The target was the bacterial UPF0237 protein UC3_00833.

Target sequence: MRGILTVVGKDKVGIIAGVSQELAALNLNILDVSQTIMDNYFTMMMVLSLEKSTVSFEEIREKLNVLGQSLGVTIHIQNEEIFNTMHKL

Starting nanobody, numbered sequentially along its chain: QLQLVESGGGLVQPGGSLRLSCAASGFTGRVLFMAWVRQPHGKGLEYIATIFIFDGGTYYSDSVKGRFTISRDNAKNTLYLQMNSLKPEDTAMYYCARLDLSGGGFHIYKGQGTQVTVSS

The predicted pose of the binder on its target:
Amino acid sequence: MRGILTVVGKDKVGIIAGVSQELAALNLNILDVSQTIMDNYFTMMMVLSLEKSTVSFEEIREKLNVLGQSLGVTIHIQNEEIFNTMHKL
Amino acid sequence: QLQLVESGGGLVQPGGSLRLSCAASGFTGRVLFMAWVRQPHGKGLEYIATIFIFDGGTYYSDSVKGRFTISRDNAKNTLYLQMNSLKPEDTAMYYCARLDLSGGGFHIYKGQGTQVTVSS
């Protein structure tokens, strides 16, 4: 099972490091990373492997939401199947 | 032509309300999220509200939480921002932003903006 992780917020030091550290703690493998910056805000997209997770998807979602609050950014994870089954608009 | 067109801005007194709209057209990519971003005069952009399209997750900055509501009409491909209890500090240019997967990558788009002025 794969997840799509999105991080959105003001561009600030340490966001990538904090997110990567939490993913390692949750045993989530990063398969792909994309990033863009518009002026002073930061958007990062990651494809994650959830197969070796030590906790449930809902616990992953909650832990990442808590991390986002502590880092002052939005962190959102979606099931890749939901993302892939929703068609173009 | 890829277009994001904001509307609904204007002059309003403190405590008032406005509803912003953003019409999206010409996009062929898979949208991940849409957002409202504002820029106070002489300052950088500040993202204030985000909606993730496929699961409907919404996020707000602390400065607007409880006062602003982001929503989307999927049938019309239109994003909304309902702004209540407006304060002078909300004075800014408001932009609609969209992030989608297209052309082999993730792309973020921003419209031309609509001005909101909150003043007595």

All structures and binding outcomes here were predicted by computation, and none was measured.

The first variant combined Asp55Lys and Ile108Val in the binder. Asp55 had hydrogen-bonded to target His76, and Ile108 had rested against target Thr36 and Met38. Predicted affinity for the target worsened sharply. No reliable complex emerged, so either the charge reversal or the shorter hydrophobic side chain could have been responsible. The starting design remained the running best.

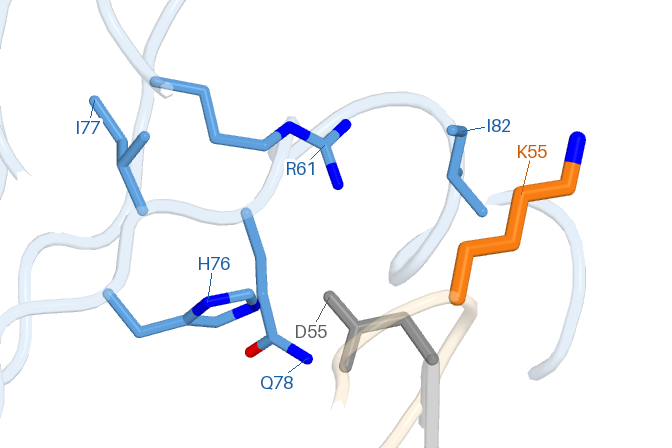
Asp55Lys near target Arg61, His76 and Gln78, with the old side chain gray, the new one orange and target residues blue. Here and below, any dashes link polar atoms that lie close in one sampled model; the discussion ignores those that don't recur across predictions.

Phe33Thr and Phe54Lys replaced two rings, the first touching target Thr6, Val8 and Thr43, the second target Ile82, Phe83 and Met86. Against the running best, modelled binding was far weaker. The binder could not be placed with confidence, perhaps because it had given up too much nonpolar surface.

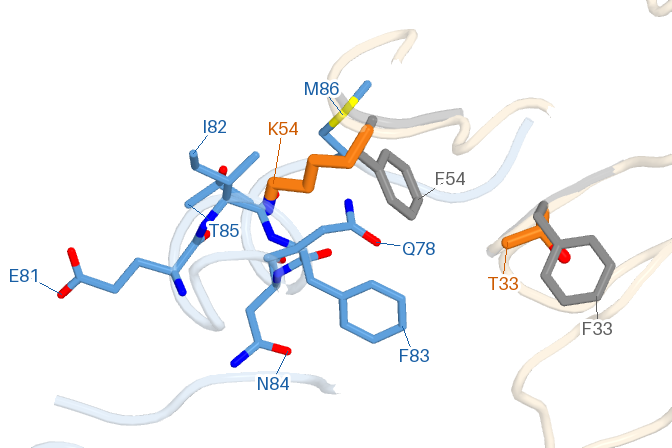
Phe54Lys and Phe33Thr laid onto the earlier pose, with target Ile82, Phe83 and Met86.

Next came Leu32Phe with Phe106Leu. Leu32 had contacted target Thr6, Met45 and Phe83, and Phe106 target Ser34 and Met45. Relative to the running best, the pair was predicted to favor complex formation, and both mutations were carried forward. Phe32 traded target Thr6 for Ile4, while Leu106 kept the old contacts and added target Gln35 and Thr36. A branched side chain may have fitted that strand better than a ring, though neither mutation was tested alone.

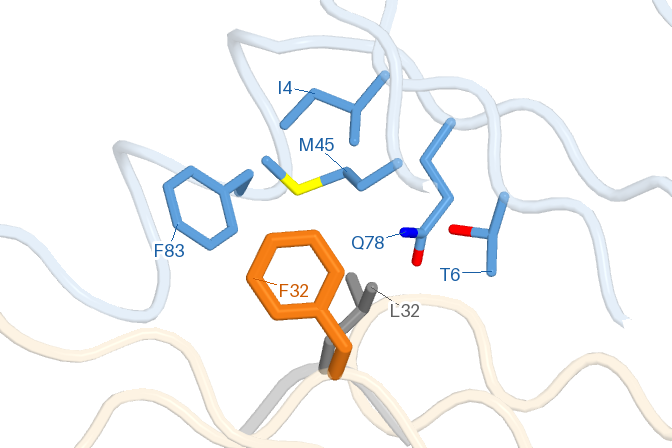
Leu32Phe among target Ile4, Thr6, Met45 and Phe83.

Asp55Gln and Ile108Phe altered the hydrogen-bond partner of target His76 and the side chain lying on target Thr36 and Met38. The thing to know about this pair is that it greatly weakened the predicted interaction. Without a dependable structure, the lost charge and the added bulk were both plausible causes.

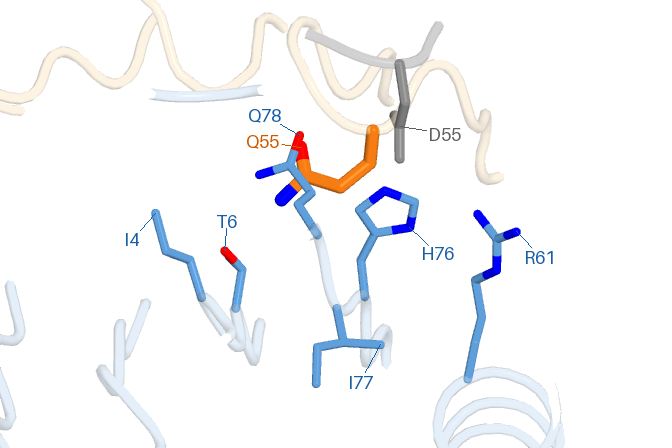
Asp55Gln laid onto the earlier pose, near target Arg61, His76 and Gln78.

Phe52Gln removed a ring that had covered target Thr6, Thr74 and His76, while Ile108Tyr introduced one beside target Thr36 and Met38. This variant lost predicted affinity. Gln52 held on to target His76 alone, and Tyr108 left target Thr36 while gaining a hydrogen bond to target Asp39. Binder Lys110 also formed a salt bridge with that aspartate, but the new polar contacts apparently did not repay the lost packing.

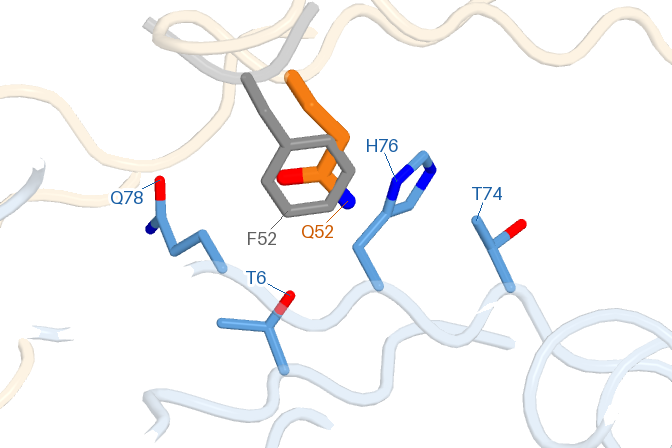
Phe52Gln beside target Thr6, Thr74 and His76.

Phe33Trp enlarged the ring on target Thr6, Val8 and Thr43, and Phe54Arg replaced one that now lay against target Gln78, Phe83, Met86 and His87. Computed affinity for the target fell steeply. No convincing binding mode was found. Tryptophan may have crowded the strands, or arginine may have suited its surroundings poorly.

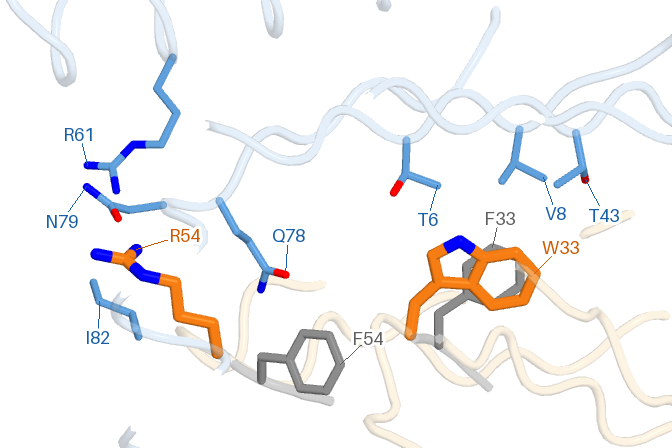
Phe54Arg and Phe33Trp with target Thr6, Val8, Thr43, Arg61 and Gln78.

Arg30Ile was paired with Phe32Leu. Arg30 had hydrogen-bonded to the backbone of target His87, and Phe32 had touched target Ile4, Met45 and Phe83. Versus the running best, predicted binding was much weaker. The binder's placement was uncertain. An isoleucine side chain cannot donate a hydrogen bond, but its effect could not be separated from that of the smaller residue at position 32.

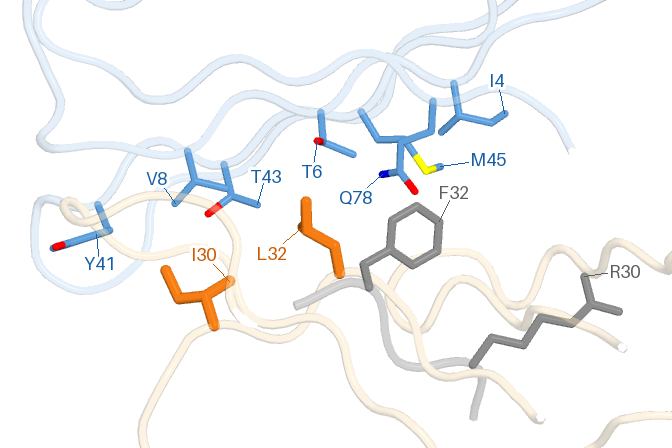
Phe32Leu and Arg30Ile with target Ile4, Thr6 and Met45.

Arg30Asp and Phe52Asn changed the arginine at target His87 and the ring over target Thr6, Thr74 and His76. Relative to the running best, they seemed to strongly disfavor complex formation in the model. No trustworthy interface resulted. As with glutamine earlier, an amide at position 52 probably covered the strands poorly, and reversing the charge at position 30 may have added to the cost.

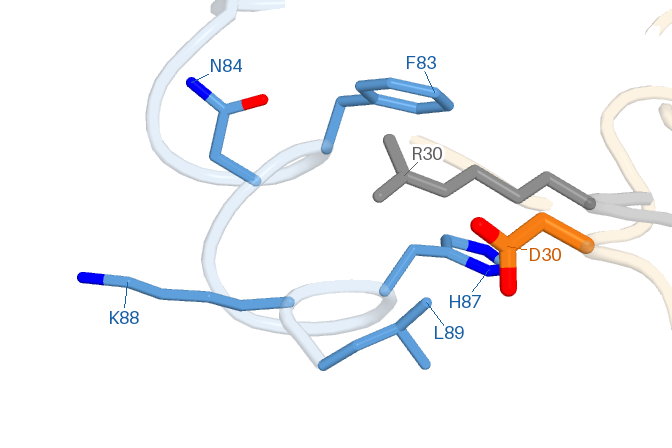
Arg30Asp laid onto the earlier pose, near target Asn84, His87 and Leu89.

Phe32Leu then appeared with Asp55Ser, affecting the packing against target Ile4, Met45 and Phe83 and the hydrogen bond to target His76. The main point is that the computed interaction weakened drastically. There were no reliable contacts to inspect, but another loss on replacing Asp55 suggested that its carboxylate mattered.

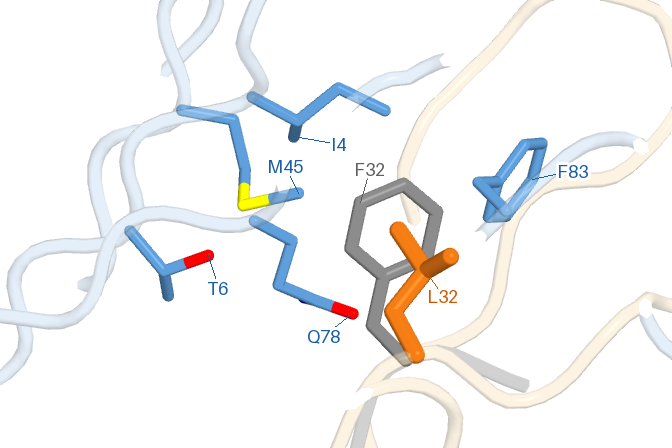
Phe32Leu near target Ile4, Met45 and Phe83.

Phe52Lys and Leu106His put polar groups where Phe52 had met target Thr6, Thr74 and His76, and where Leu106 had met target Ser34, Gln35, Thr36 and Met45. The variant lost a great deal of predicted affinity. It had no well-defined bound position, possibly because two patches of packing were disturbed at once.

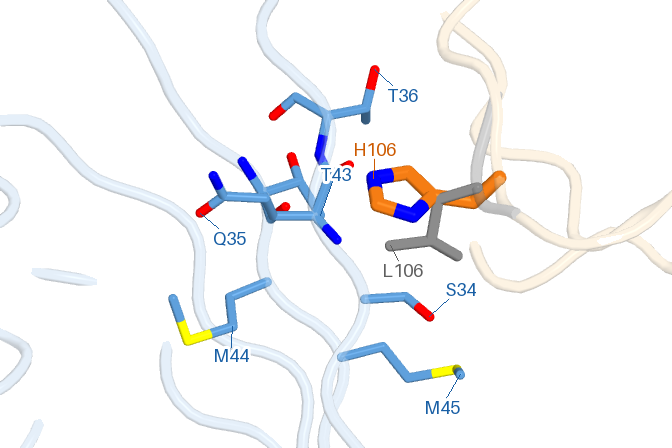
Leu106His laid onto the earlier pose, beside target Ser34, Thr36 and Met45.

Phe54Tyr added a hydroxyl to the ring touching target Gln78, Phe83, Met86 and His87, and Asp55Gln neutralized the partner of target His76. Expected affinity for the target worsened greatly. The complex could not be modelled reliably. The result matched the other Asp55 replacements, although tyrosine could also have contributed.

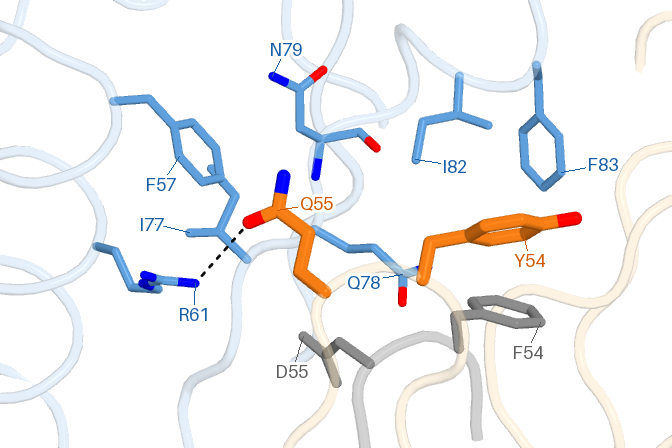
Asp55Gln and Phe54Tyr with target Arg61, Gln78, Ile82 and Phe83.

Phe32Leu and Tyr59Ser shrank two aromatic residues, one on target Ile4, Met45 and Phe83, the other on target Thr74. Compared with the running best, modelled binding was weaker. Leu32 no longer reached target Ile4, Ser59 hydrogen-bonded to target Thr74, and binder Arg30 lost its bond to the target backbone. The serine's hydrogen bond may have been a poor exchange for the tyrosine's packing.

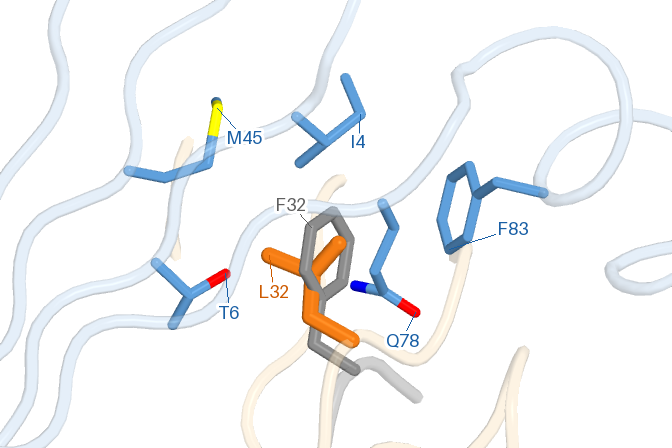
Phe32Leu among target Ile4, Thr6, Met45 and Phe83.

Phe54Asn removed the ring beside target Gln78, Phe83, Met86 and His87, and Tyr59Thr the ring on target Thr74. Relative to the running best, the two were predicted to heavily disfavor complex formation. No credible structure explained why, though a need for tyrosine at position 59 would fit this variant and the previous one.

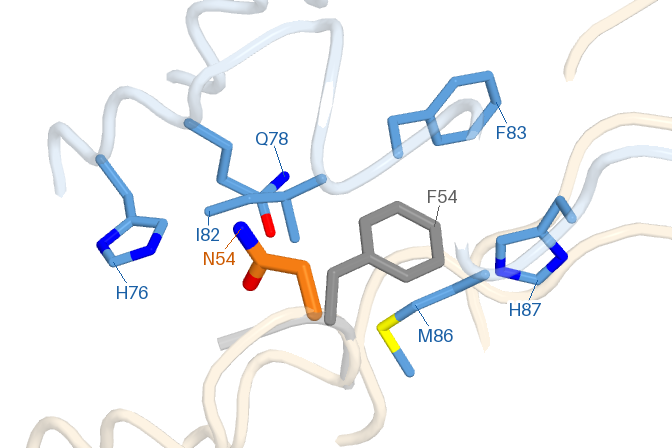
Phe54Asn laid onto the earlier pose, near target Gln78, Phe83 and Met86.

Arg30Lys and Leu106Arg changed the residue bonded to target His87 and the one lying along target Ser34 to Thr36 and Met45. What matters here is that the predicted interaction weakened. Lys30 shifted to target Leu89, and Arg106 hydrogen-bonded to target Ser34 and Thr36 but lost Gln35. Binder Val37 and Ala97 also came away from target Met38, suggesting that the long, charged arginine disturbed nearby packing.

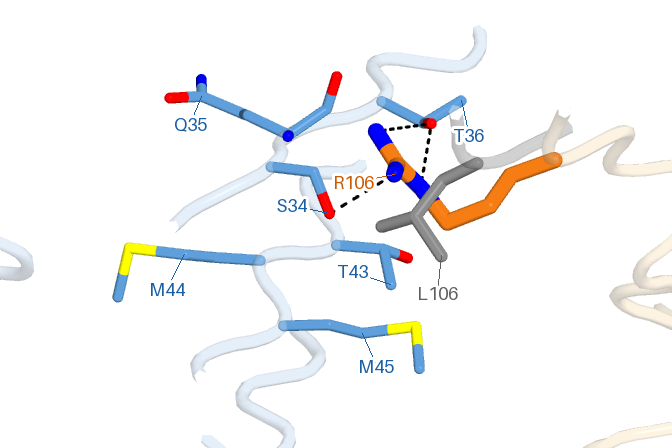
Leu106Arg beside target Ser34, Gln35, Thr36 and Met45.

Arg30Lys was also combined with Leu106Ile, starting from the same contacts at target His87, Ser34 to Thr36 and Met45. This variant gained predicted affinity and became the running best. Lys30 only grazed target Phe83 and His87, while Ile106 kept all of leucine's partners and added target Thr43. Because this variant and the previous one differed only at position 106, isoleucine was clearly preferred to arginine, probably because its compact nonpolar shape fitted the strands.

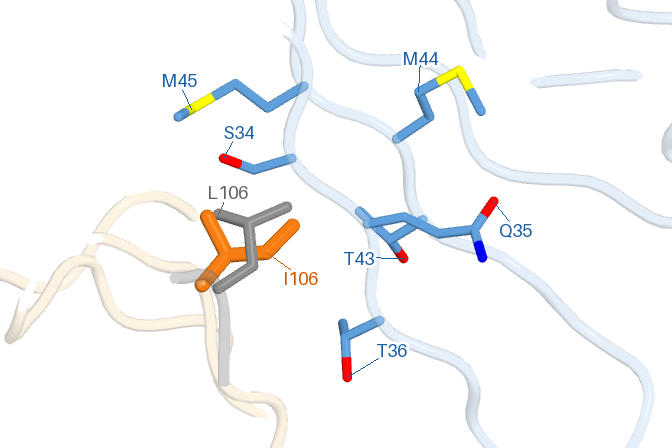
Leu106Ile beside target Ser34, Thr36, Thr43 and Met45.

Phe32Leu and Phe54Ser followed. In the new running best, Phe32 touched target Ile4, Thr6, Met45 and Gln78, while Phe54 only brushed target Gln78, Ile82, Phe83 and Met86. Predicted affinity for the target improved greatly, and both mutations were kept. Leu32 settled on target Met45 and Phe83, Ser54 hydrogen-bonded to target Gln78 and touched Phe83, and binder Lys30 bonded to the backbone of target Asn84. Swapping a loosely seated ring for a small hydrogen-bonding group may have let the loops sit better, but neither mutation could be credited alone.

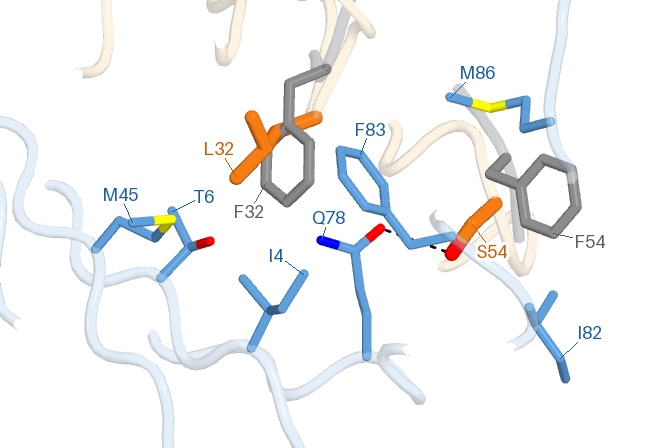
Phe32Leu and Phe54Ser with target Met45, Gln78, Phe83 and Met86.

That variant was the best overall, with far stronger predicted binding than the start. It differed from the start by Arg30Lys, Phe54Ser and Phe106Ile, since position 32 had returned to leucine.

Final sequence: QLQLVESGGGLVQPGGSLRLSCAASGFTGKVLFMAWVRQPHGKGLEYIATIFISDGGTYYSDSVKGRFTISRDNAKNTLYLQMNSLKPEDTAMYYCARLDLSGGGIHIYKGQGTQVTVSS

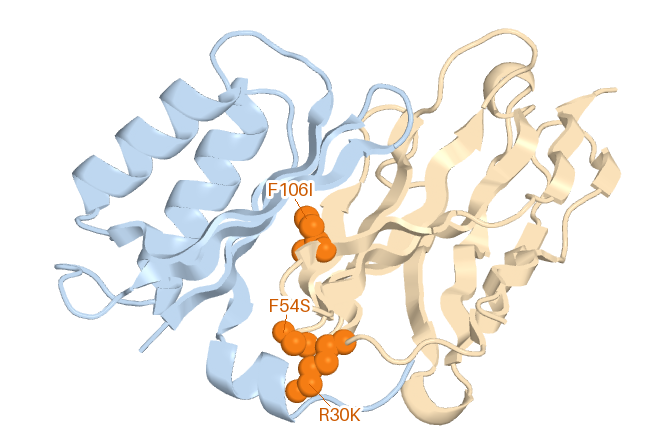
The final complex, with the target pale blue, the binder pale orange and the side chains that differ from the start as orange spheres.

The predictions favored a binder that covered the target's strands with aromatic and branched nonpolar side chains. Binder Phe33 lay on target Thr6, Val8 and Thr43, binder Phe52 and Tyr59 on target Thr74 and His76, and binder Ile108 on target Thr36 and Met38. They also favored aspartate at binder position 55, which in the final model hydrogen-bonded to target His76 and formed a salt bridge with target Arg61. Every variant that replaced one of these binder residues fared worse, although each carried a second mutation.

Elsewhere in the binder, the predictions favored isoleucine or leucine at position 106 and accepted lysine or arginine at 30. Position 32 accommodated leucine or phenylalanine against target Met45, depending on the accompanying mutations. At 54, the best design had a small serine bonded to target Gln78, whereas lysine, arginine, tyrosine and asparagine appeared only in losing pairs. The changes to avoid, on these predictions, were removing the acid at 55, placing histidine or arginine at 106, and giving up packing on the strands for polar contacts.